# Varying a nanobody against a Sulfolobaceae DUF3211 protein

Our target was a DUF3211 domain-containing protein from Sulfolobaceae.

Target sequence: MEITFSTQHNIQALAKILSDPIFTLYKILGAETVSVNGNEFDALISLGVTSLILHGTVYVGNNKVSYKFYSVGTQKGEGGVLEFDLFKEGEIRLIVEFEGRFASFIKFSLRRKIEKNIKRFDEEVRLERIKRKI

Starting nanobody, numbered sequentially along the chain: EVQLVESGGGVVQPGGSLRLSCAASGFTFSDSLLWWYRQAAGIERELIASILSDDITEYVDSVKGRFTISRDNSENTMYLQMNSLRAEDTGLYYCAADEPDDDGDGNGYWGQGTLVTVSS

Predicted starting complex, target first:
């Protein structure tokens, strides 16, 4: 699924901030806990009465930040991608993919969380830039 | 006050059928995501079926083709039709709901459960 939204922040600031799992998973996905080890992360995301436990890796490319992850559980092959396309100035194209059991529910619930959280995106980035002096 | 009340559980022979109901009150049922879980003795609770607000349904493989989740928004009630029951279907069946929050914070609700026993 794809969500496109506007931003006042420049591509360089966005790439630096969005590549930090602490910012992105807490502020965009509404994670309850996030831990980071290098470019790897673990996150707990509450989806109402169920939870999604993710393990994954952050990749940074030209005007692109990708989070590739799998869901931690008993079944292999369940996981997805969270990708920020920053190619067009003033716009972020966010791609969310998930494969596995109850994928339609998970994508629907993630979309709802993201659409709520991006309403404050520019303010949250502004505060983070002040904190990092960028 | 939010309430989810399951009913329709009981004792049935293998190959039999049961229909579970989940009566809801105190929240916006028609916009909610709805679930059935089950719990066998000594095992963690298992998600077995979901129904979205647009009536898209999903099932775990062990019940697919035998169980049907449905919702009736006019009665604020969700159903689980269980056919071709097996001994491994024995357990406590819970309904659950996830109500969308206008402020973006979702709320999850659980029922108390209804017991299903499949025995010869």
């Amino acid at each position: 699924m794809e969500i496109t939204f506007s931003t006042q922040h420049n591509i360089q600031a966005l790439a630096k901030i969005l590549s930090d799992p602490i910012f992105t998973l807490y502020k965009i996905l509404g994670a309850e806990t996030v831990s980071v080890n290098g470019n790897e992360f673990d996150a707990l995301i509450s989806l109402g009465v169920t939870s999604l436990i993710l393990h994954g890796t952050v990749y940074v490319g030209n005007n692109k930040v990708s989070y590739k992850f799998y869901s931690v559980g008993t079944q292999k092959g369940e996981g997805g991608v969270l990708e920020f396309d920053l190619f067009k100035e003033g716009e972020i194209r966010l791609i969310v993919e998930f494969e596995g059991r109850f994928a339609s529910f998970i994508k629907f619930s993630l979309r709802r969380k993201i659409e709520k959280n991006i309403k404050r995106f520019d303010e949250e980035v502004r505060l983070e830039r002040i904190k990092r002096k960028i | 006050e939010v309430q989810l009340v399951e009913s329709g559980g009981g004792v049935v022979q293998p190959g039999g059928s049961l229909r579970l109901s989940c009566a809801a009150s105190g929240f916006t049922f028609s916009d909610s995501l709805l679930w059935w879980y089950r719990q066998a003795a000594g095992i963690e609770r298992e998600l077995i079926a979901s129904i979205l607000s647009d009536d898209i349904t999903e099932y775990v493989d062990s019940v697919k083709g035998r169980f049907t989740i449905s919702r009736d928004n006019s009665e604020n009630t969700m159903y689980l039709q269980m056919n071709s029951l097996r001994a491994e279907d024995t357990g406590l069946y819970y309904c659950a709901a996830d109500e969308p929050d206008d402020d973006g914070d979702g709320n999850g609700y659980w029922g108390q459960g209804t017991l299903v026993t499949v025995s010869s």

Every structure and outcome here was computed rather than measured, and could be mistaken.

## 1. p.Ser50Leu

We began in the binder's CDR2, where Ser50, resting against target Phe102, became leucine. Predicted binding decreased. The variant had no reliable pose, but a larger, greasy side chain may have fitted poorly here.

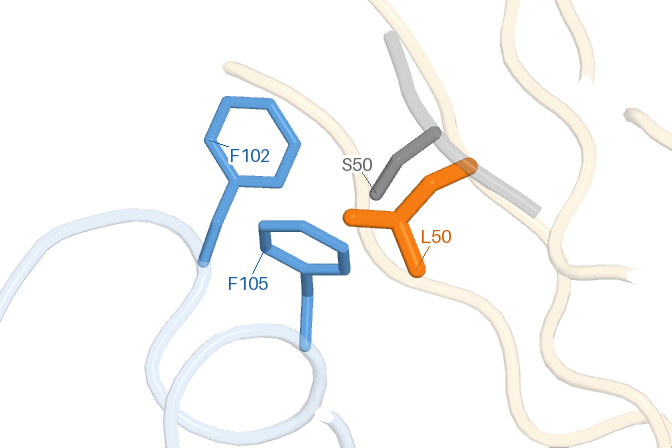
Binder p.Ser50Leu near target Phe102 and Phe105, with the old side chain gray, the new one orange and target residues blue. Each close-up shows one of several predicted models, with close polar atoms joined by dashes; only those that persist from model to model count as bonds in the text.

## 2. p.Ala96Arg

In CDR3, arginine replaced Ala96, which touched target Val49. Modelled binding went far down against the incumbent, still the starting design. The placement was uncertain; burying a charge beside a hydrophobic valine was a plausible cost.

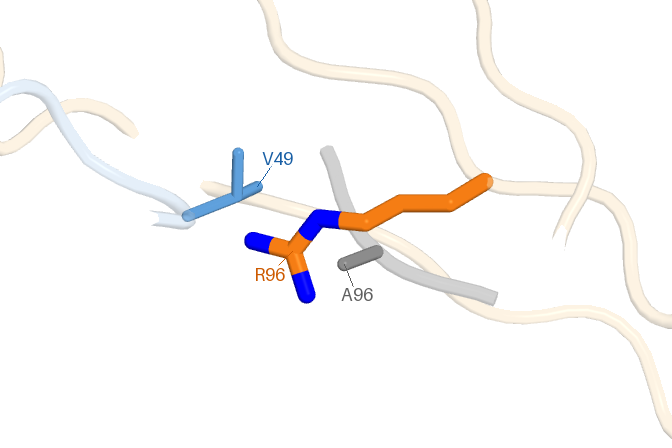
Binder p.Ala96Arg beside target Val49.

## 3. p.Glu58Leu

Glu58 in CDR2 lay against target Phe102 and Ser104 and hydrogen-bonded to the backbone of Ala103, Ser104 and Phe105. With leucine there, engagement was predicted to suffer. No dependable pose emerged, but leucine's side chain could not have accepted those hydrogen bonds.

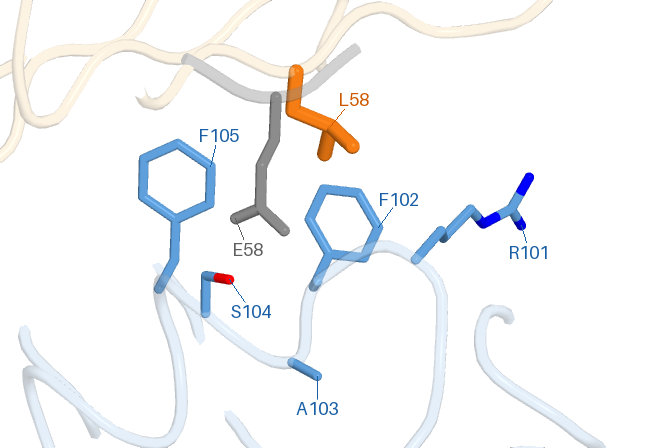
Binder p.Glu58Leu near target Arg101 through Phe105.

## 4. p.Glu58Tyr

Next, the same backbone-bonding glutamate became tyrosine. The computed verdict was strongly destabilizing for binding. The contacts were unresolved, though one hydroxyl on a bulky ring was probably a poor substitute for a carboxylate.

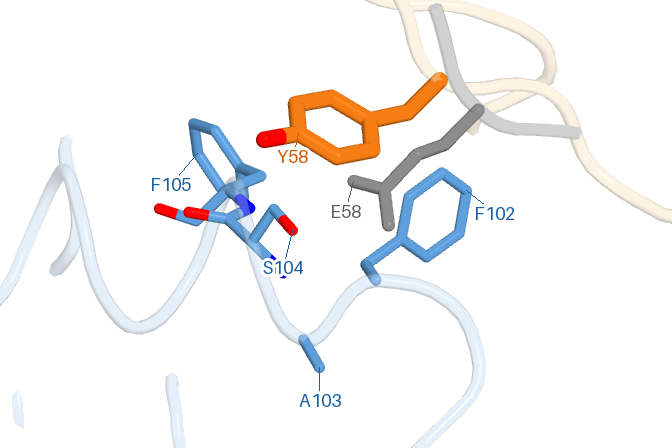
Binder p.Glu58Tyr near target Phe102 through Phe105.

## 5. p.Ser50Tyr

Back at binder Ser50, tyrosine took over the place beside target Phe102. It likely lost to the incumbent on binding. Without a trustworthy pose, we could only suspect that the ring crowded its aromatic neighbour.

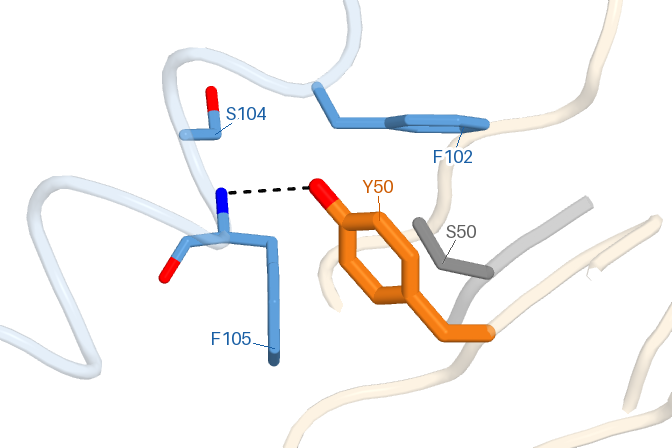
Binder p.Ser50Tyr near target Phe102, Ser104 and Phe105.

## 6. p.Asp98Arg

Asp98 in CDR3, which formed a salt bridge with target Arg112, became arginine. Predicted binding fell sharply. The complex could not be modelled with confidence, but reversing the charge presumably turned attraction into repulsion.

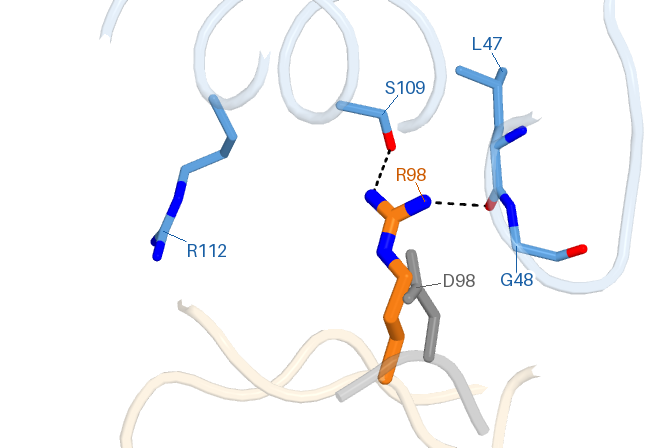
Binder p.Asp98Arg near target Leu47, Gly48, Ser109 and Arg112.

## 7. p.Glu58Phe

Phenylalanine replaced binder Glu58, the partner of the target backbone from Ala103 to Phe105. Expected binding dropped far below the incumbent's. Where the ring settled was unclear, but it had no polar atoms to offer that backbone.

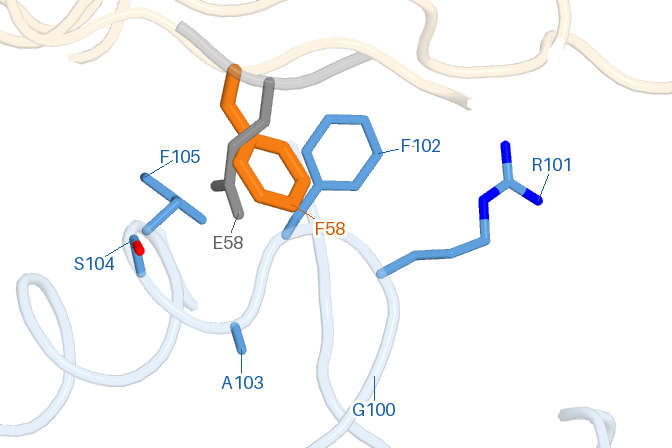
Binder p.Glu58Phe near target Gly100 through Phe105.

## 8. p.Leu33Val

In CDR1, Leu33, nestled against target Phe105 and Phe108, was shortened to valine. Predicted engagement was enhanced, and this variant became the incumbent. Valine kept both contacts, while binder Glu58 gained a further hydrogen bond to target Ser104. Perhaps the smaller side chain let the target helix sit more snugly.

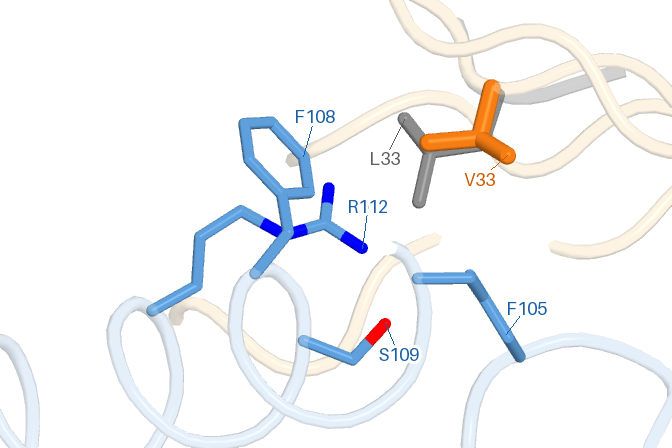
Binder p.Leu33Val near target Phe105, Phe108, Ser109 and Arg112.

## 9. p.Glu58Phe

With Val33 in place, binder Glu58, now holding target Ser104 by that extra bond, again became phenylalanine. The change was computed to be strongly destabilizing for binding. No convincing pose resulted, and the missing carboxylate remained the likeliest explanation.

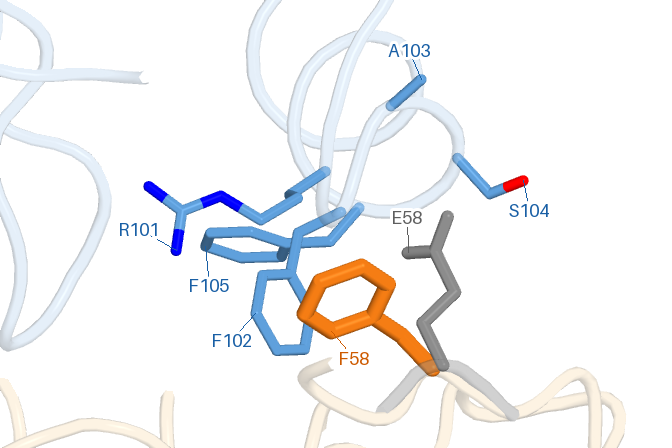
Binder p.Glu58Phe laid onto the earlier design's pose, near target Arg101 through Phe105.

## 10. p.Leu52Lys

Lysine replaced CDR2's Leu52, which leaned on target Ser104, Phe105 and Phe108. On predicted binding, it lost heavily to the incumbent. Its position was uncertain, but this largely aromatic patch probably offered little to compensate for stripping water from a charge.

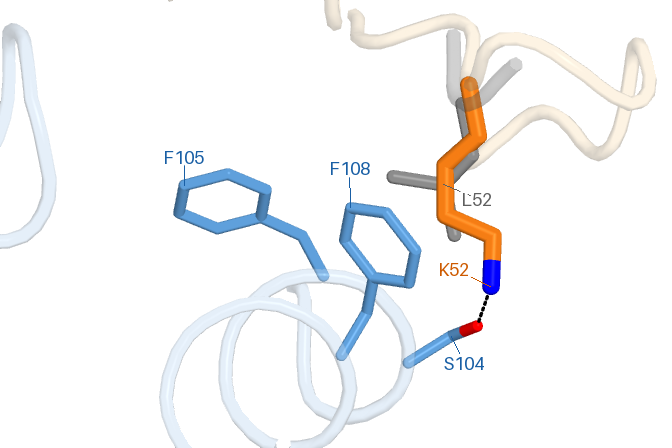
Binder p.Leu52Lys near target Ser104, Phe105 and Phe108.

## 11. p.Glu58Ser

Binder Glu58, with its hydrogen bonds to target Ala103 through Phe105, next became serine. Modelled binding showed a large decrease. Although no firm pose was available, this suggested that polarity alone was insufficient without glutamate's reach and charge.

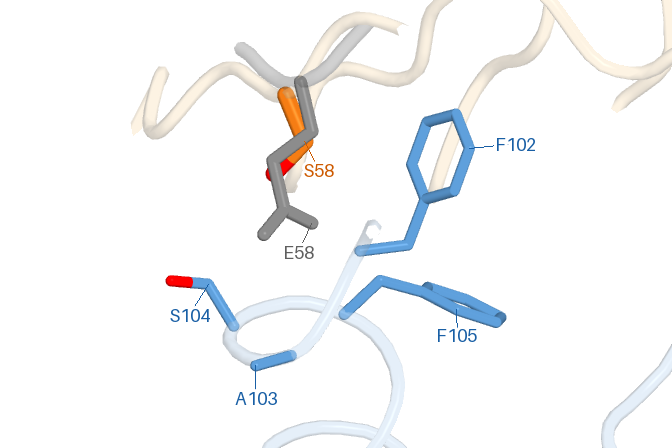
Binder p.Glu58Ser near target Phe102 through Phe105.

## 12. p.Tyr59Leu

Next door in CDR2, Tyr59, which only grazed target Phe102, became leucine. Predicted binding went down. Leucine made no lasting target contact. Binder Leu52 and Glu58 stopped packing against target Ser104, and Glu58 lost its extra hydrogen bond there. New hydrogen bonds, from Glu58 to the target's Phe102 backbone and from the binder's Gly104 backbone to target Lys113, apparently did not compensate. Tyrosine may have been positioning its neighbours.

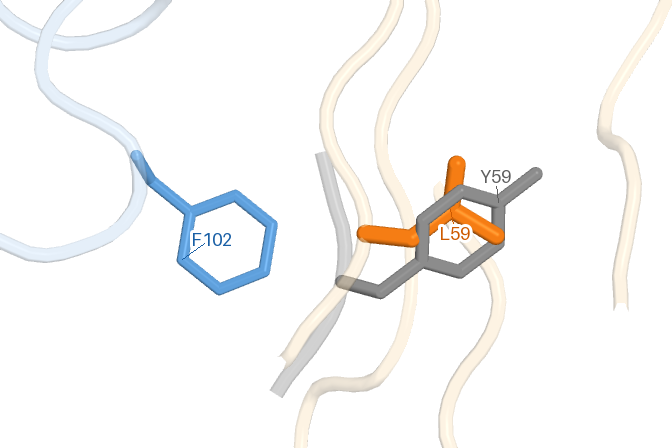
Binder p.Tyr59Leu near target Phe102.

## 13. p.Ala96Trp

Binder Ala96, against target Val49, grew into tryptophan. Expected engagement was enhanced, and the change joined Val33 in the incumbent. Tryptophan kept the Val49 contact while its surroundings rearranged. Binder Arg45 hydrogen-bonded to Val49's backbone, binder Leu47 reached that valine, and binder Trp35 met target Phe102. Meanwhile, binder Tyr37 and Trp110 let go of Val49, and Asp98 left target Gly48. The ring plausibly filled spare room, suggesting that arginine's trouble had been charge more than size.

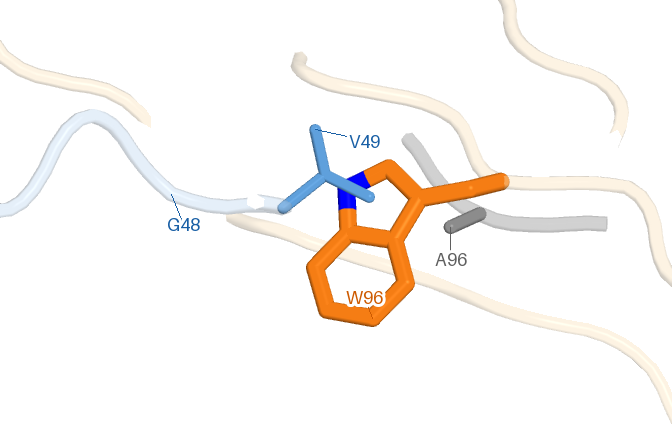
Binder p.Ala96Trp beside target Gly48 and Val49.

## 14. p.Trp35Ser

Trp35 in CDR1, spanning target Val49, Phe102 and Phe105, became serine. The computed verdict was a large loss of binding. Serine merely brushed Phe105. Binder Tyr37 picked up target Val49 and a hydrogen bond to Thr50, binder Leu47 traded those two residues for Phe105, and binder Arg45 lost its backbone bond. This reshuffling probably could not fill the gap left by the ring.

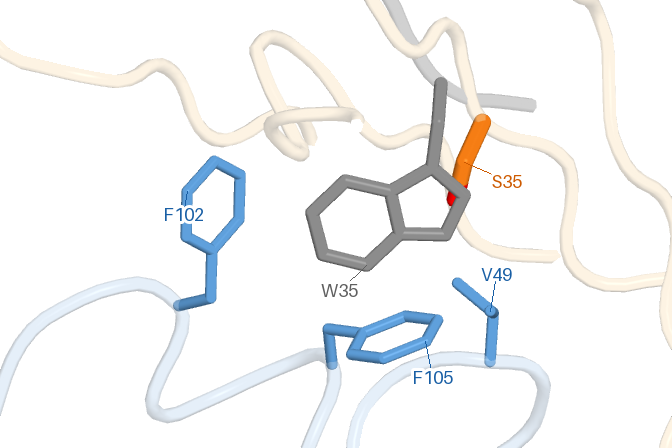
Binder p.Trp35Ser near target Val49, Phe102 and Phe105.

## 15. p.Gly108Asn

Asparagine replaced CDR3's Gly108, which had no consistent contact with the target. The variant likely won on binding and became the incumbent. Asn108 lightly touched target Gly48 and Val49, and the backbone of binder Gly104 gained a hydrogen bond to target Arg112. Replacing a flexible glycine may have steadied the loop.

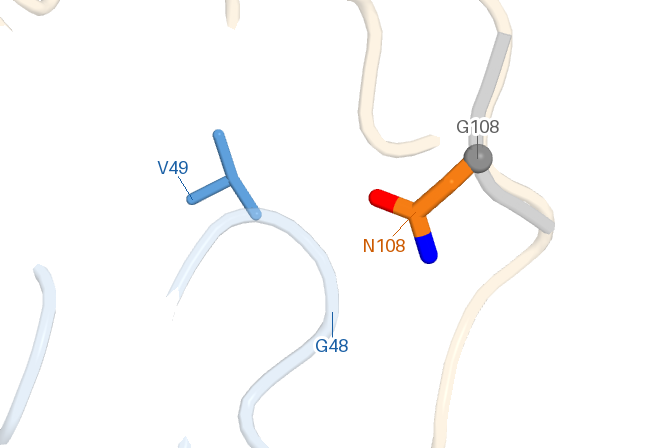
Binder p.Gly108Asn beside target Gly48 and Val49.

## 16. p.Trp35Phe

We returned to binder Trp35, still bridging target Val49, Phe102 and Phe105, this time with phenylalanine. Predicted binding was essentially unchanged, so the incumbent stayed. The smaller ring held Val49 and Phe105 but not Phe102; binder Arg45 lost its backbone bond, and binder Leu47 left target Thr50. Given the serine result, an aromatic ring seemed to supply most of what mattered.

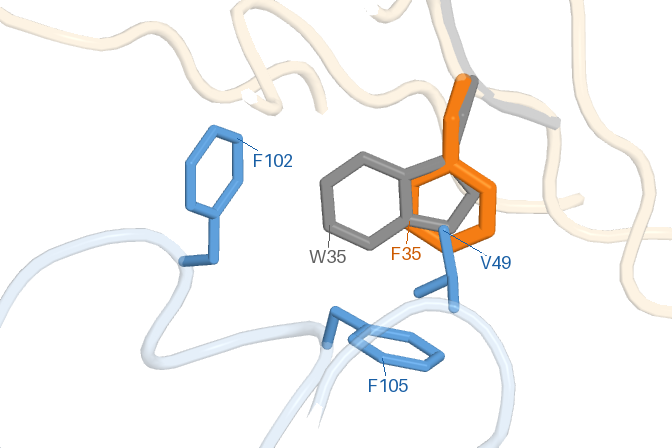
Binder p.Trp35Phe near target Val49, Phe102 and Phe105.

## 17. p.Ile56Thr

Ile56 in CDR2, just skimming target Ser104, became threonine. Modelled binding stayed flat, and the change was not kept. Threonine made the same glancing contact, so this position probably contributed little.

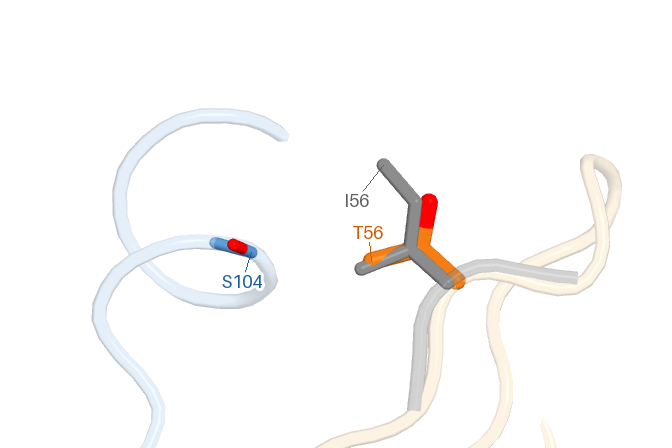
Binder p.Ile56Thr near target Ser104.

## 18. p.Ser50Asn

Binder Ser50, against target Phe102, became asparagine. Engagement was predicted to improve, and the change was kept. Asn50 made only faint contact with target Phe102 and Phe105, which did not explain the gain. Set beside leucine and tyrosine, it suggested a preference for a compact polar residue.

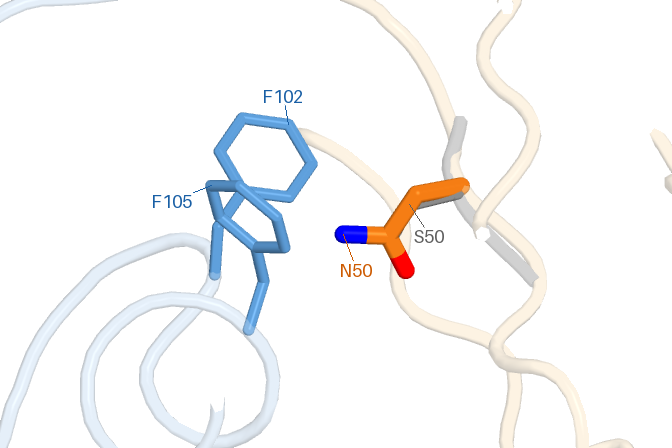
Binder p.Ser50Asn near target Phe102 and Phe105.

## What the predictions favored

The best design carried p.Leu33Val/p.Ser50Asn/p.Ala96Trp/p.Gly108Asn. It was predicted to bind far better than the start, with a confidently modelled interface.

Final sequence: EVQLVESGGGVVQPGGSLRLSCAASGFTFSDSVLWWYRQAAGIERELIANILSDDITEYVDSVKGRFTISRDNSENTMYLQMNSLRAEDTGLYYCWADEPDDDGDGNNYWGQGTLVTVSS

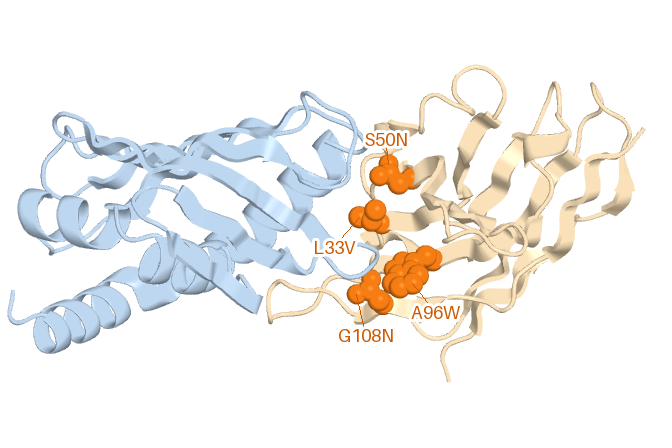
The final complex, with the target pale blue, the binder pale orange and side chains differing from the start as orange spheres.

So what did this target want? The predictions favored hydrophobic cover for its Val49 and its Phe102, Phe105 and Phe108. On the binder, that meant tryptophan at 96, an aromatic ring at 35 and a compact valine at 33, supported by Leu47, Leu52 and Val60.

Around that core, they favored well-placed polar partners. Binder Glu58 held the backbone at the start of a target helix, where a carboxylate is well suited to exposed amide groups. Binder Asp98 and Asp105 paired with target Arg112 and Lys113, respectively, and binder Arg45 bonded to the Val49 backbone, although Asp105 and Arg45 were never varied. Asparagine suited binder positions 50 and 108, the latter ending up against target Gly48.

The predictions argued against positive charge at binder positions 52, 96 and 98, bulky hydrophobic residues at 50, shrinking 35 to serine, swapping Tyr59 for leucine, and every tested replacement of Glu58.